Designing a nanobody against an Aha1-like domain

A tryptophan on a β-strand, with leucine, isoleucine and valine on neighboring strands, marks this site on the Activator of Hsp90 ATPase homologue 1/2-like C-terminal domain-containing protein from Pseudomonadota. All structures and binding outcomes here come from computation, not measurement.

Target: MNVMMKPAGSELILTRDLRAPRERVFAAWTHVEQASAWWVPRDFAPLSCEMDVRPGGAWRRRMRAPDGAVILKHGVYREVVAPERLVFTYITENAAGIVDPETLVSLSFVDLGGGRTRLTLWHSRFETESSRDDHRGGWAGCLERFASFIETD

Starting nanobody: QVQLQESGGGLVQAGGSLRLSCAASGRTSSIFAMGWFRKAPGKEREFVAAIIFVDDSTYYADSVKGRFAFSRDNAKNTVYLQMNSLKPEDTAVYYCVAQRAPVEYGDREEDYDYWGQGTQVTVSS

In silico complex, binder last:
């Protein structure tokens, strides 16, 4: 049944249906002032966010963990196809300057009609199951904040 | 929408090779993955192979792994299924499929949004 497409422990998928038009959902991921308002894991404090949203453009986010450590996340946009797809590389650098292996995020924005959007996040190329699971938790928290952000207005 | 047009089916002897093509047209920028299903007489429709457009990773059903190779023309929205070492049990109507977003499994019929009309492959013994 699930023989060829099931996750090999190197990827995660999260899906969220949102009461917002696709253009608004896409803008919240691609406009720095909006992304800055929601894109942080639970109990983390955002410190900075920079985004050059075009193929080849860089993005960077700095945040403070609950224990005070400063974490840098960064990468490069690979695809920007408004309002339906966003692909970027994803690298974490911890407070000691240790850089994790590069991973890849793909977002799909599907119009459900009636001003609703299905957002699917595919994050792949994790070297370990532990790293994949940590990111799943972080993304789940981020997407809860995202849903509150996008559906409040 | 997306339209899918298969080609390359036909009659071939066991042990032979055949190459299927599928061209996508319409809103092709929305495609996350393309793949193939097949329907043999007396059997349920089954997953054969898929290619993910983001990184060209490929997935195969166990029954075809090592014999079939999936590829994509980067300049066009066309995918190819190279079928080698064909067996009579590979005889089926082959359907090109496409999906708009990743799904948990990817090997079920309901995981695919767009379907071609099918092309017949017949492998004689």
């Amino acid at each position: 049944m699930n023989v060829m497409m099931k996750p090999a422990g190197s990827e995660l998928i999260l899906t969220r249906d949102l009461r917002a038009p696709r253009e608004r959902v896409f803008a919240a991921w691609t406009h720095v002032e909006q992304a800055s308002a929601w894109w942080v894991p639970r109990d983390f404090a955002p410190l900075s966010c920079e985004m050059d949203v075009r193929p080849g453009g860089a993005w960077r986010r700095r945040m403070r963990a609950p224990d005070g450590a400063v974490i840098l996340k960064h990468g490069v946009y690979r695809e920007v196809v408004a309002p339906e797809r966003l692909v970027f590389t994803y690298i974490t650098e911890n407070a000691a300057g240790i850089v994790d292996p590069e991973t890849l995020v793909s977002l799909s924005f599907v119009d459900l009609g009636g001003g609703r959007t299905r957002l699917t996040l595919w994050h792949s190329r994790f070297e370990t199951e532990s790293s994949r699971d940590d990111h799943r938790g972080g993304w789940a928290g981020c997407l809860e904040r995202f849903a509150s952000f996008i559906e409040t207005d | 929408q997306v339209q899918l047009q298969e080609s390359g089916g036909g009659l071939v002897q066991a042990g032979g090779s055949l190459r299927l093509s599928c061209a996508a047209s319409g809103r092709t920028s929305s495609i996350f993955a393309m793949g193939w299903f097949r329907k043999a007489p007396g059997k349920e429709r089954e997953f054969v192979a898929a290619i993910i457009f983001v990184d060209d990773s490929t997935y195969y059903a166990d029954s075809v792994k090592g014999r079939f190779a999936f590829s994509r023309d980067n300049a066009k929205n066309t995918v190819y299924l190279q079928m080698n070492s064909l067996k009579p049990e590979d005889t089926a109507v082959y359907y090109c499929v496409a999906q708009r977003a990743p799904v948990e499994y990817g090997d079920r019929e309901e995981d695919y949004d767009y379907w071609g009309q099918g092309t017949q492959v017949t492998v004689s013994s």

Numbering is sequential along each chain, rather than by an antibody scheme. Mutations are always in the nanobody, and each variant is compared with the parent, the best design so far.

What follows from F to Y at position 32 in CDR1 and R to K at position 100 in CDR3? The pair is predicted to destabilize the complex. In the parent, F32 rests against the target's tryptophan, W122, and R100 against target V110. The variant cannot be placed reliably, so either the added hydroxyl or the smaller charged side chain could be responsible.

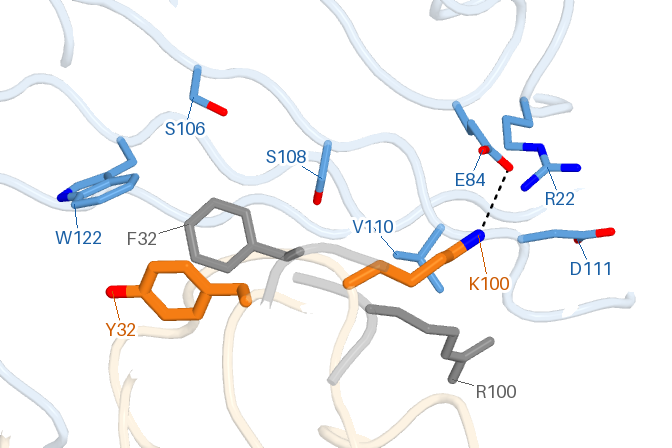
F to Y at position 32 and R to K at position 100 near target W122 and V110, with old side chains gray, new ones orange and target residues blue. Here and below, any dashes link polar atoms that lie close in one sampled model; some don't hold up in repeat predictions, and the text doesn't count them.

How about V to L at position 103 in CDR3? A less stable complex is predicted. V103 only grazes target I13, and the leucine variant has no dependable pose, perhaps because room here is limited.

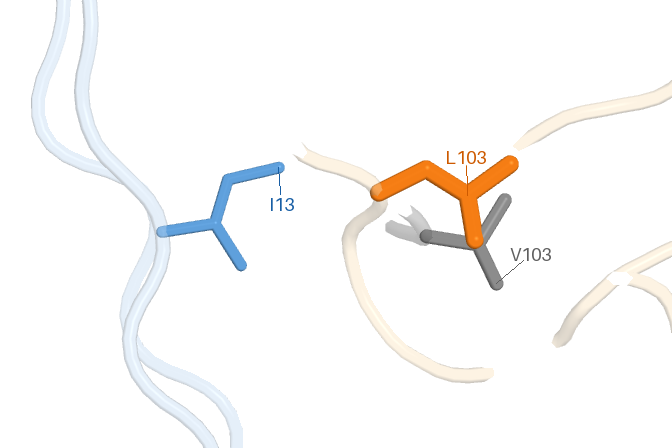
V to L at position 103, with target I13.

What does Y to N at position 105 in CDR3 do? It is predicted to stabilize the complex and enters the parent. The tyrosine lies against target N2, whereas the asparagine just brushes target M4. That reduced contact does not explain the gain.

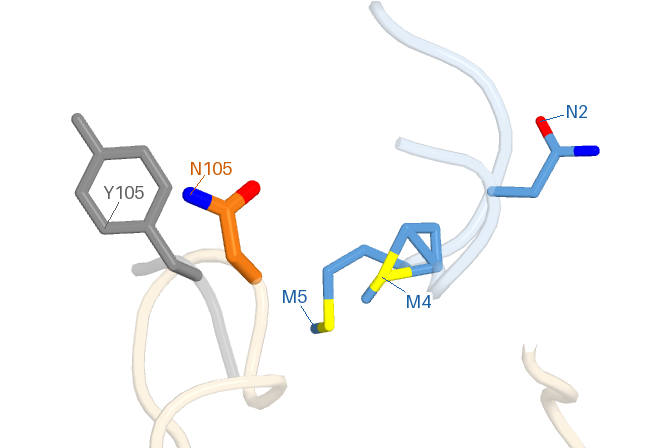
Y to N at position 105, with target N2, M4 and M5.

And D to E at position 55 in CDR2? The prediction is destabilization. D55 sits at the fringe of target L104, W122 and R125. Glutamate keeps the charge and adds reach, but the variant's placement is uncertain and the cause unclear.

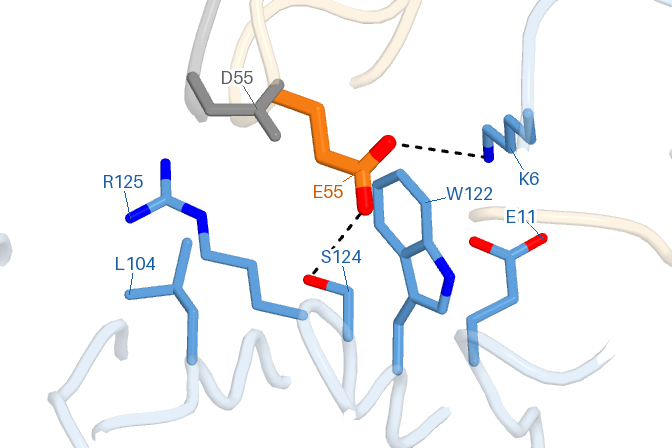
D to E at position 55, with target L104, W122 and R125.

What comes of T to S at position 58 in CDR2, with G to R at position 106, D to Y at position 107 and R to S at position 108 in CDR3? Together they are predicted to stabilize the complex, and all are kept. R106 forms a salt bridge with target E11, which glycine could not. While D107 hardly reaches target M1, Y107 lies against M4 and M5 and hydrogen-bonds to the K6 backbone. An aromatic ring plausibly suits these methionines, though no single mutation can take the credit. Positions 58 and 108 make no lasting contact before or after.

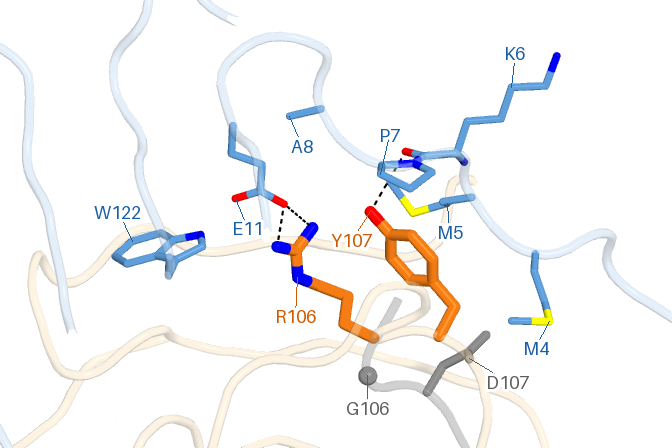
D to Y at position 107 and G to R at position 106, with target M4, M5, K6 and E11.

What about V to G at position 103 and Y to L at position 112, both in CDR3? Predicted stability rises, making this the parent. Position 103 still skims target I13 and position 112 stays clear of the target, but a backbone hydrogen bond appears between nanobody R100 and target S108. Glycine's flexibility may let the loop settle differently.

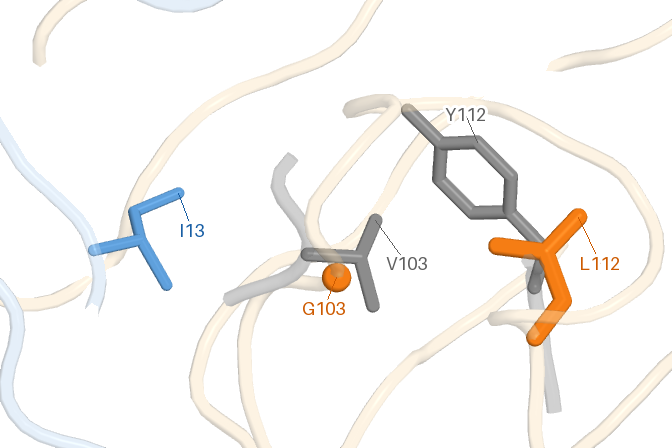
V to G at position 103 and Y to L at position 112, with target I13.

What is the effect of I to T at position 31 in CDR1? It is predicted to destabilize the complex. The backbone hydrogen bond between I31 and target R85 fades to a slight touch, and new packing of nanobody S30 on target E84 apparently does not compensate.

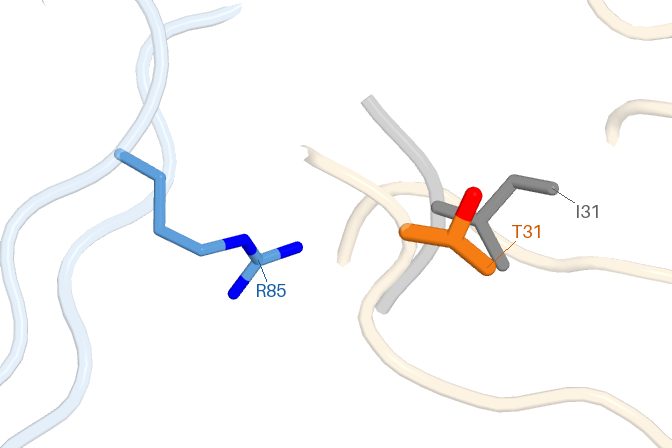
I to T at position 31, with target R85.

How do R to S at position 27 in CDR1 and G to Q at position 103 fare? A large destabilization is predicted, with no trustworthy pose. Serine cannot reproduce R27's salt bridge to target E84, although it removes a positive charge near target R22. Glutamine adds bulk beside target I13. Either mutation could matter.

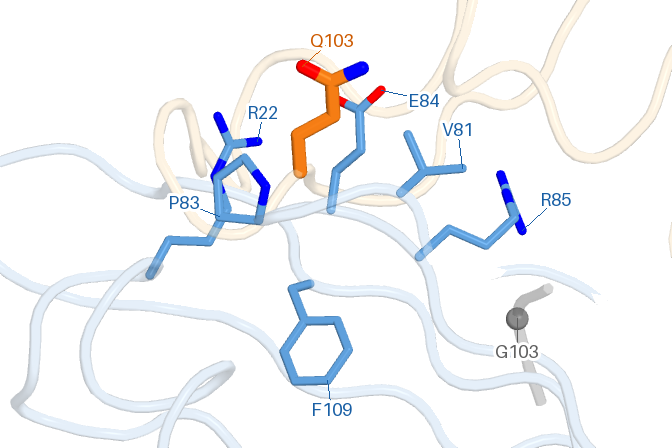
G to Q at position 103, with the variant laid onto the parent's pose and target R22, E84 and R85 drawn.

What happens with S to T at position 58, plus Q to M at position 99 and E to D at position 110 in CDR3? They are predicted to stabilize the complex greatly and are carried forward. T58, the starting residue restored, makes no steady contact, while M99 and D110 come just within reach of target M4 and N2, respectively.

The larger change is a shift in pose. Nanobody A50 now packs against target M5, E104 meets target L14, and N105 pairs backbone to backbone with target I13. The I31 bond to R85 and the R106 bridge to E11 are lost. The gain probably reflects this new fit of CDR3 along the target's strand.

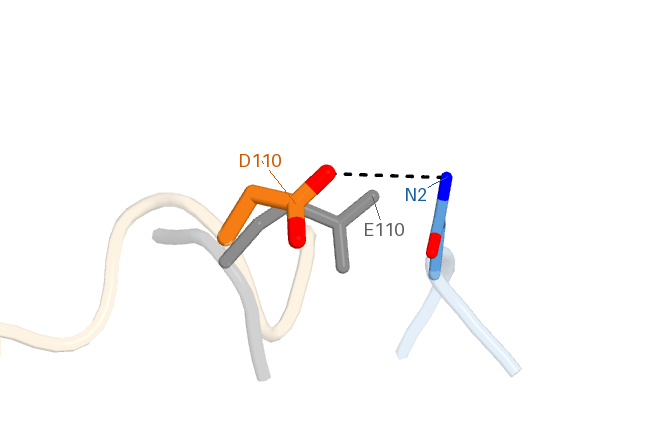
E to D at position 110, with target N2.

What if S to P at position 29 in CDR1 joins N to P at position 105? Predicted stability falls sharply. P29 keeps the backbone bond to target R85 but loses serine's hydrogen bond to E84. P105 loses asparagine's bonds to target R136 and the I13 backbone, and nanobody E104 now leans on I13. Proline has neither a backbone NH nor a polar side chain, which may account for these losses.

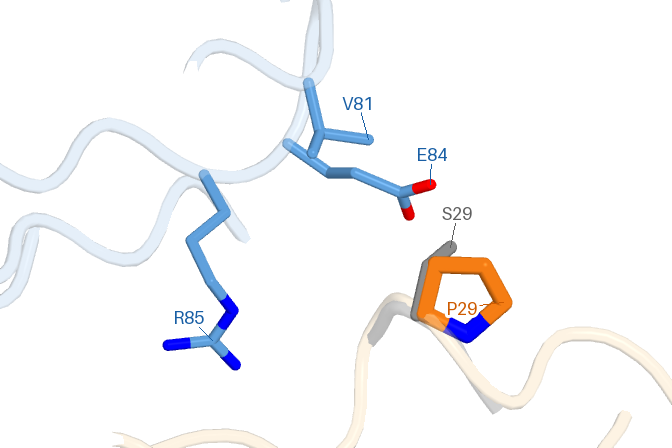
S to P at position 29, with target V81, E84 and R85.

What results from I to R at position 52, V to T at position 54 and Y to N at position 59 in CDR2, with Y to G at position 107? The set is predicted to destabilize the complex severely, and no reliable pose emerges. In the parent, I52 grazes target W122, V54 fits against L104, S106 and W122, and Y59 contacts M5 and hydrogen-bonds to E11. Y107 packs against target M5, P7, E11 and I13, hydrogen-bonds to E11 and W122, and pairs with the M4 backbone. Stripping so much nonpolar surface is a likely cause.

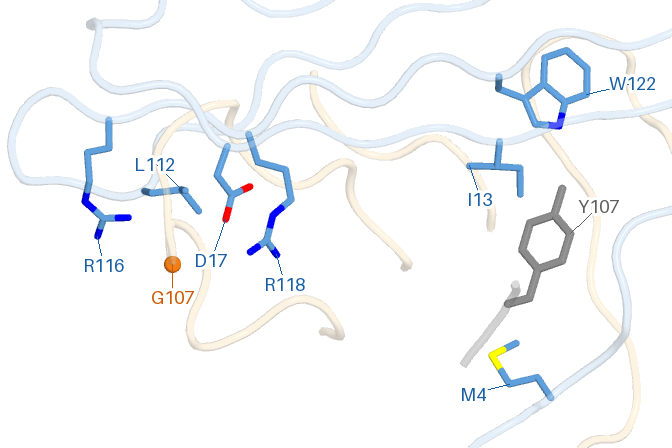
Y to G at position 107, with the variant laid onto the parent's pose and target M4, I13 and W122 drawn.

How does the complex respond to S to P at position 29, D to E at position 55, E to G at position 104 and Y to D at position 107? It is predicted to be much less stable. The pose shifts, and P29 trades its hydrogen bonds for packing on target V81. G104 gives up glutamate's packing on target L14, hydrogen bonds to T15 and salt bridge to R16, while D107 scarcely reaches target M1 and N2. E55 gains packing on target W122, a hydrogen bond to S124 and a salt bridge to R125, apparently too little to compensate.

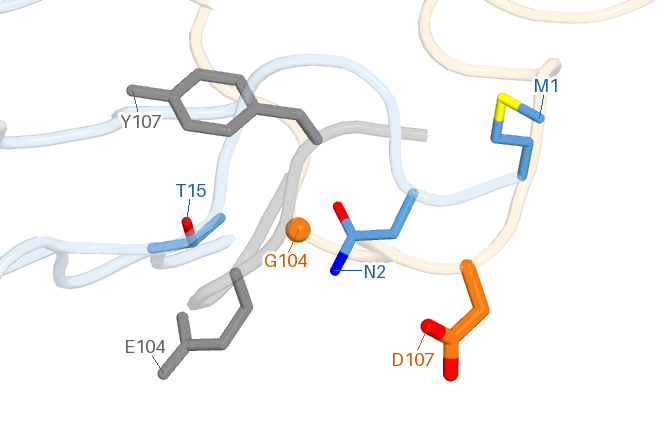
Y to D at position 107 and E to G at position 104, with the parent laid onto the new pose and target M1, N2 and T15 drawn.

What do E to G at position 104 and Y to D at position 107 do by themselves? Strong destabilization is predicted, this time without a dependable pose. The pair is therefore sufficient, presumably because it removes both the bridge to target R16 and the ring beside M5 and I13.

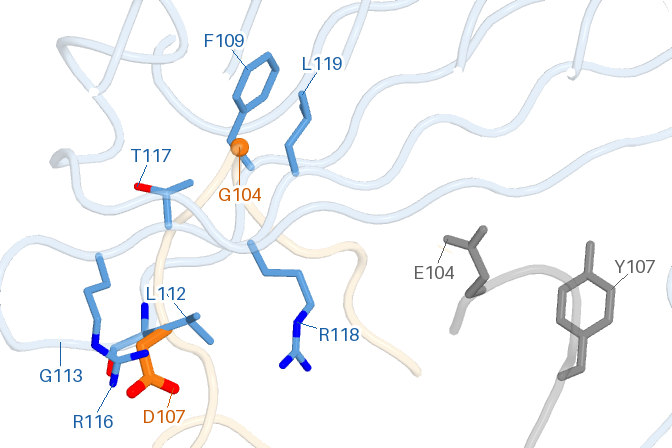
Y to D at position 107 and E to G at position 104, with the variant laid onto the parent's pose and target F109, R116 and R118 drawn.

And G to D at position 103 with Y to D at position 107? These are predicted to destabilize the complex greatly, leaving its pose unresolved. Keeping E104 is not enough when aspartates replace the tyrosine and the glycine that skims target I13 and T15. Charge may sit poorly against this partly nonpolar surface.

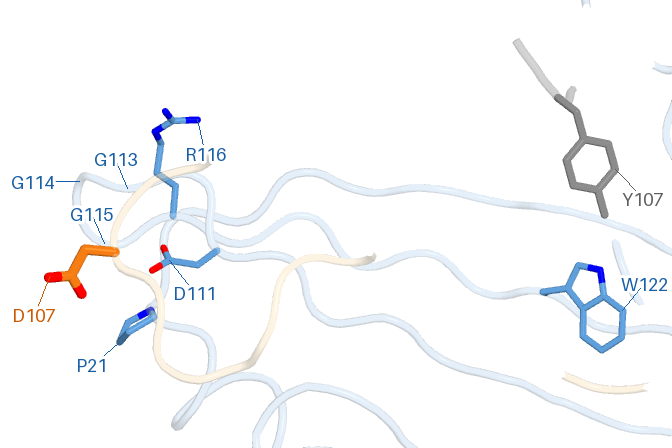
Y to D at position 107, with the variant laid onto the parent's pose and target D111, R116 and W122 drawn.

What does R to L at position 27 bring? The predicted loss of stability is large. R27 now sits near the like-charged target R22 without bridging to E84, and leucine makes no steady contact, so local contacts do not explain the result. Farther away, nanobody R45 and E109 gain bonds to target N2, but N105 loses its bonds to I13 and R136, and Y107 leaves I13.

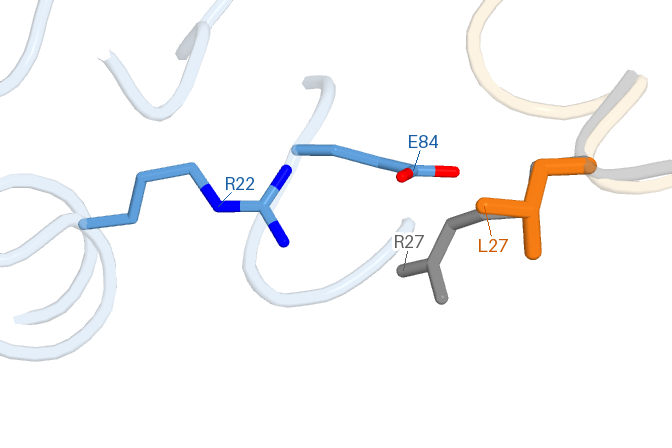
R to L at position 27, with target R22 and E84.

What about Y to I at position 107 with L to Y at position 112? A far less stable complex is predicted. I107 packs against target V3 and M5 but lacks tyrosine's hydrogen bonds, and Y112 loses leucine's contact with target M4. The pose shifts, restoring the R106 bridge to E11 but separating E104 from L14 and breaking the N105 pairing with I13. Nonpolar character alone may not suffice at 107, although position 112 could share the blame.

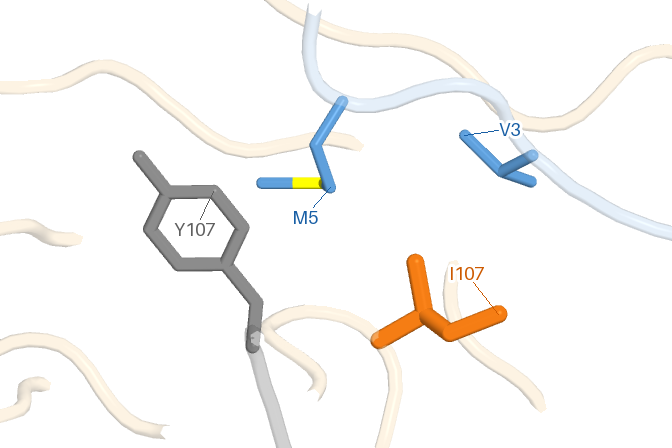
Y to I at position 107, with the parent laid onto the new pose and target V3 and M5 drawn.

The best design overall carries M99, G103, N105, R106, Y107, S108, D110 and L112, all in CDR3. Its complex is confidently modelled and predicted to be far more stable than the starting one.

Final nanobody: QVQLQESGGGLVQAGGSLRLSCAASGRTSSIFAMGWFRKAPGKEREFVAAIIFVDDSTYYADSVKGRFAFSRDNAKNTVYLQMNSLKPEDTAVYYCVAMRAPGENRYSEDDLDYWGQGTQVTVSS

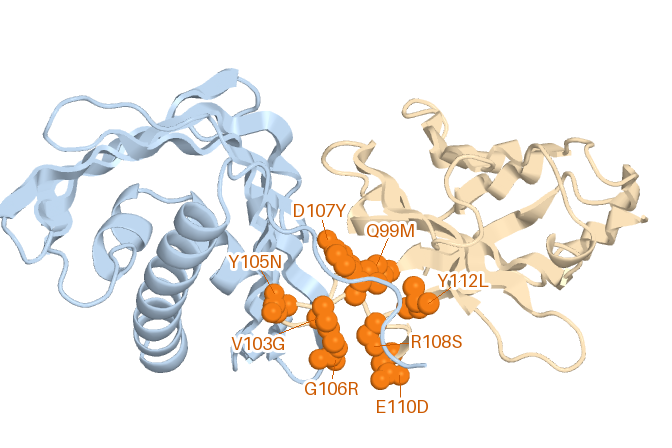
The whole final complex, with the target pale blue, the nanobody pale orange and side chains that differ from the start as orange spheres.

For this target, the predictions favor nonpolar cover for M4 and M5, supplied by nanobody F37, F47, A50, Y59 and L112, and for the patch around W122 and T120, supplied by F32, V54, A101 and P102. In CDR3 they favor glycine at 103, an acid at 104 facing target R16, a small polar residue at 105 that can pair with the I13 backbone, and tyrosine at 107 to combine packing with hydrogen bonds. In CDR1 they favor keeping R27, I31 and the S29 hydroxyl facing target E84. They disfavor bulk at 103, prolines at 29 and 105, and losing the ring at 107, though most of these preferences rest on mutations made in groups.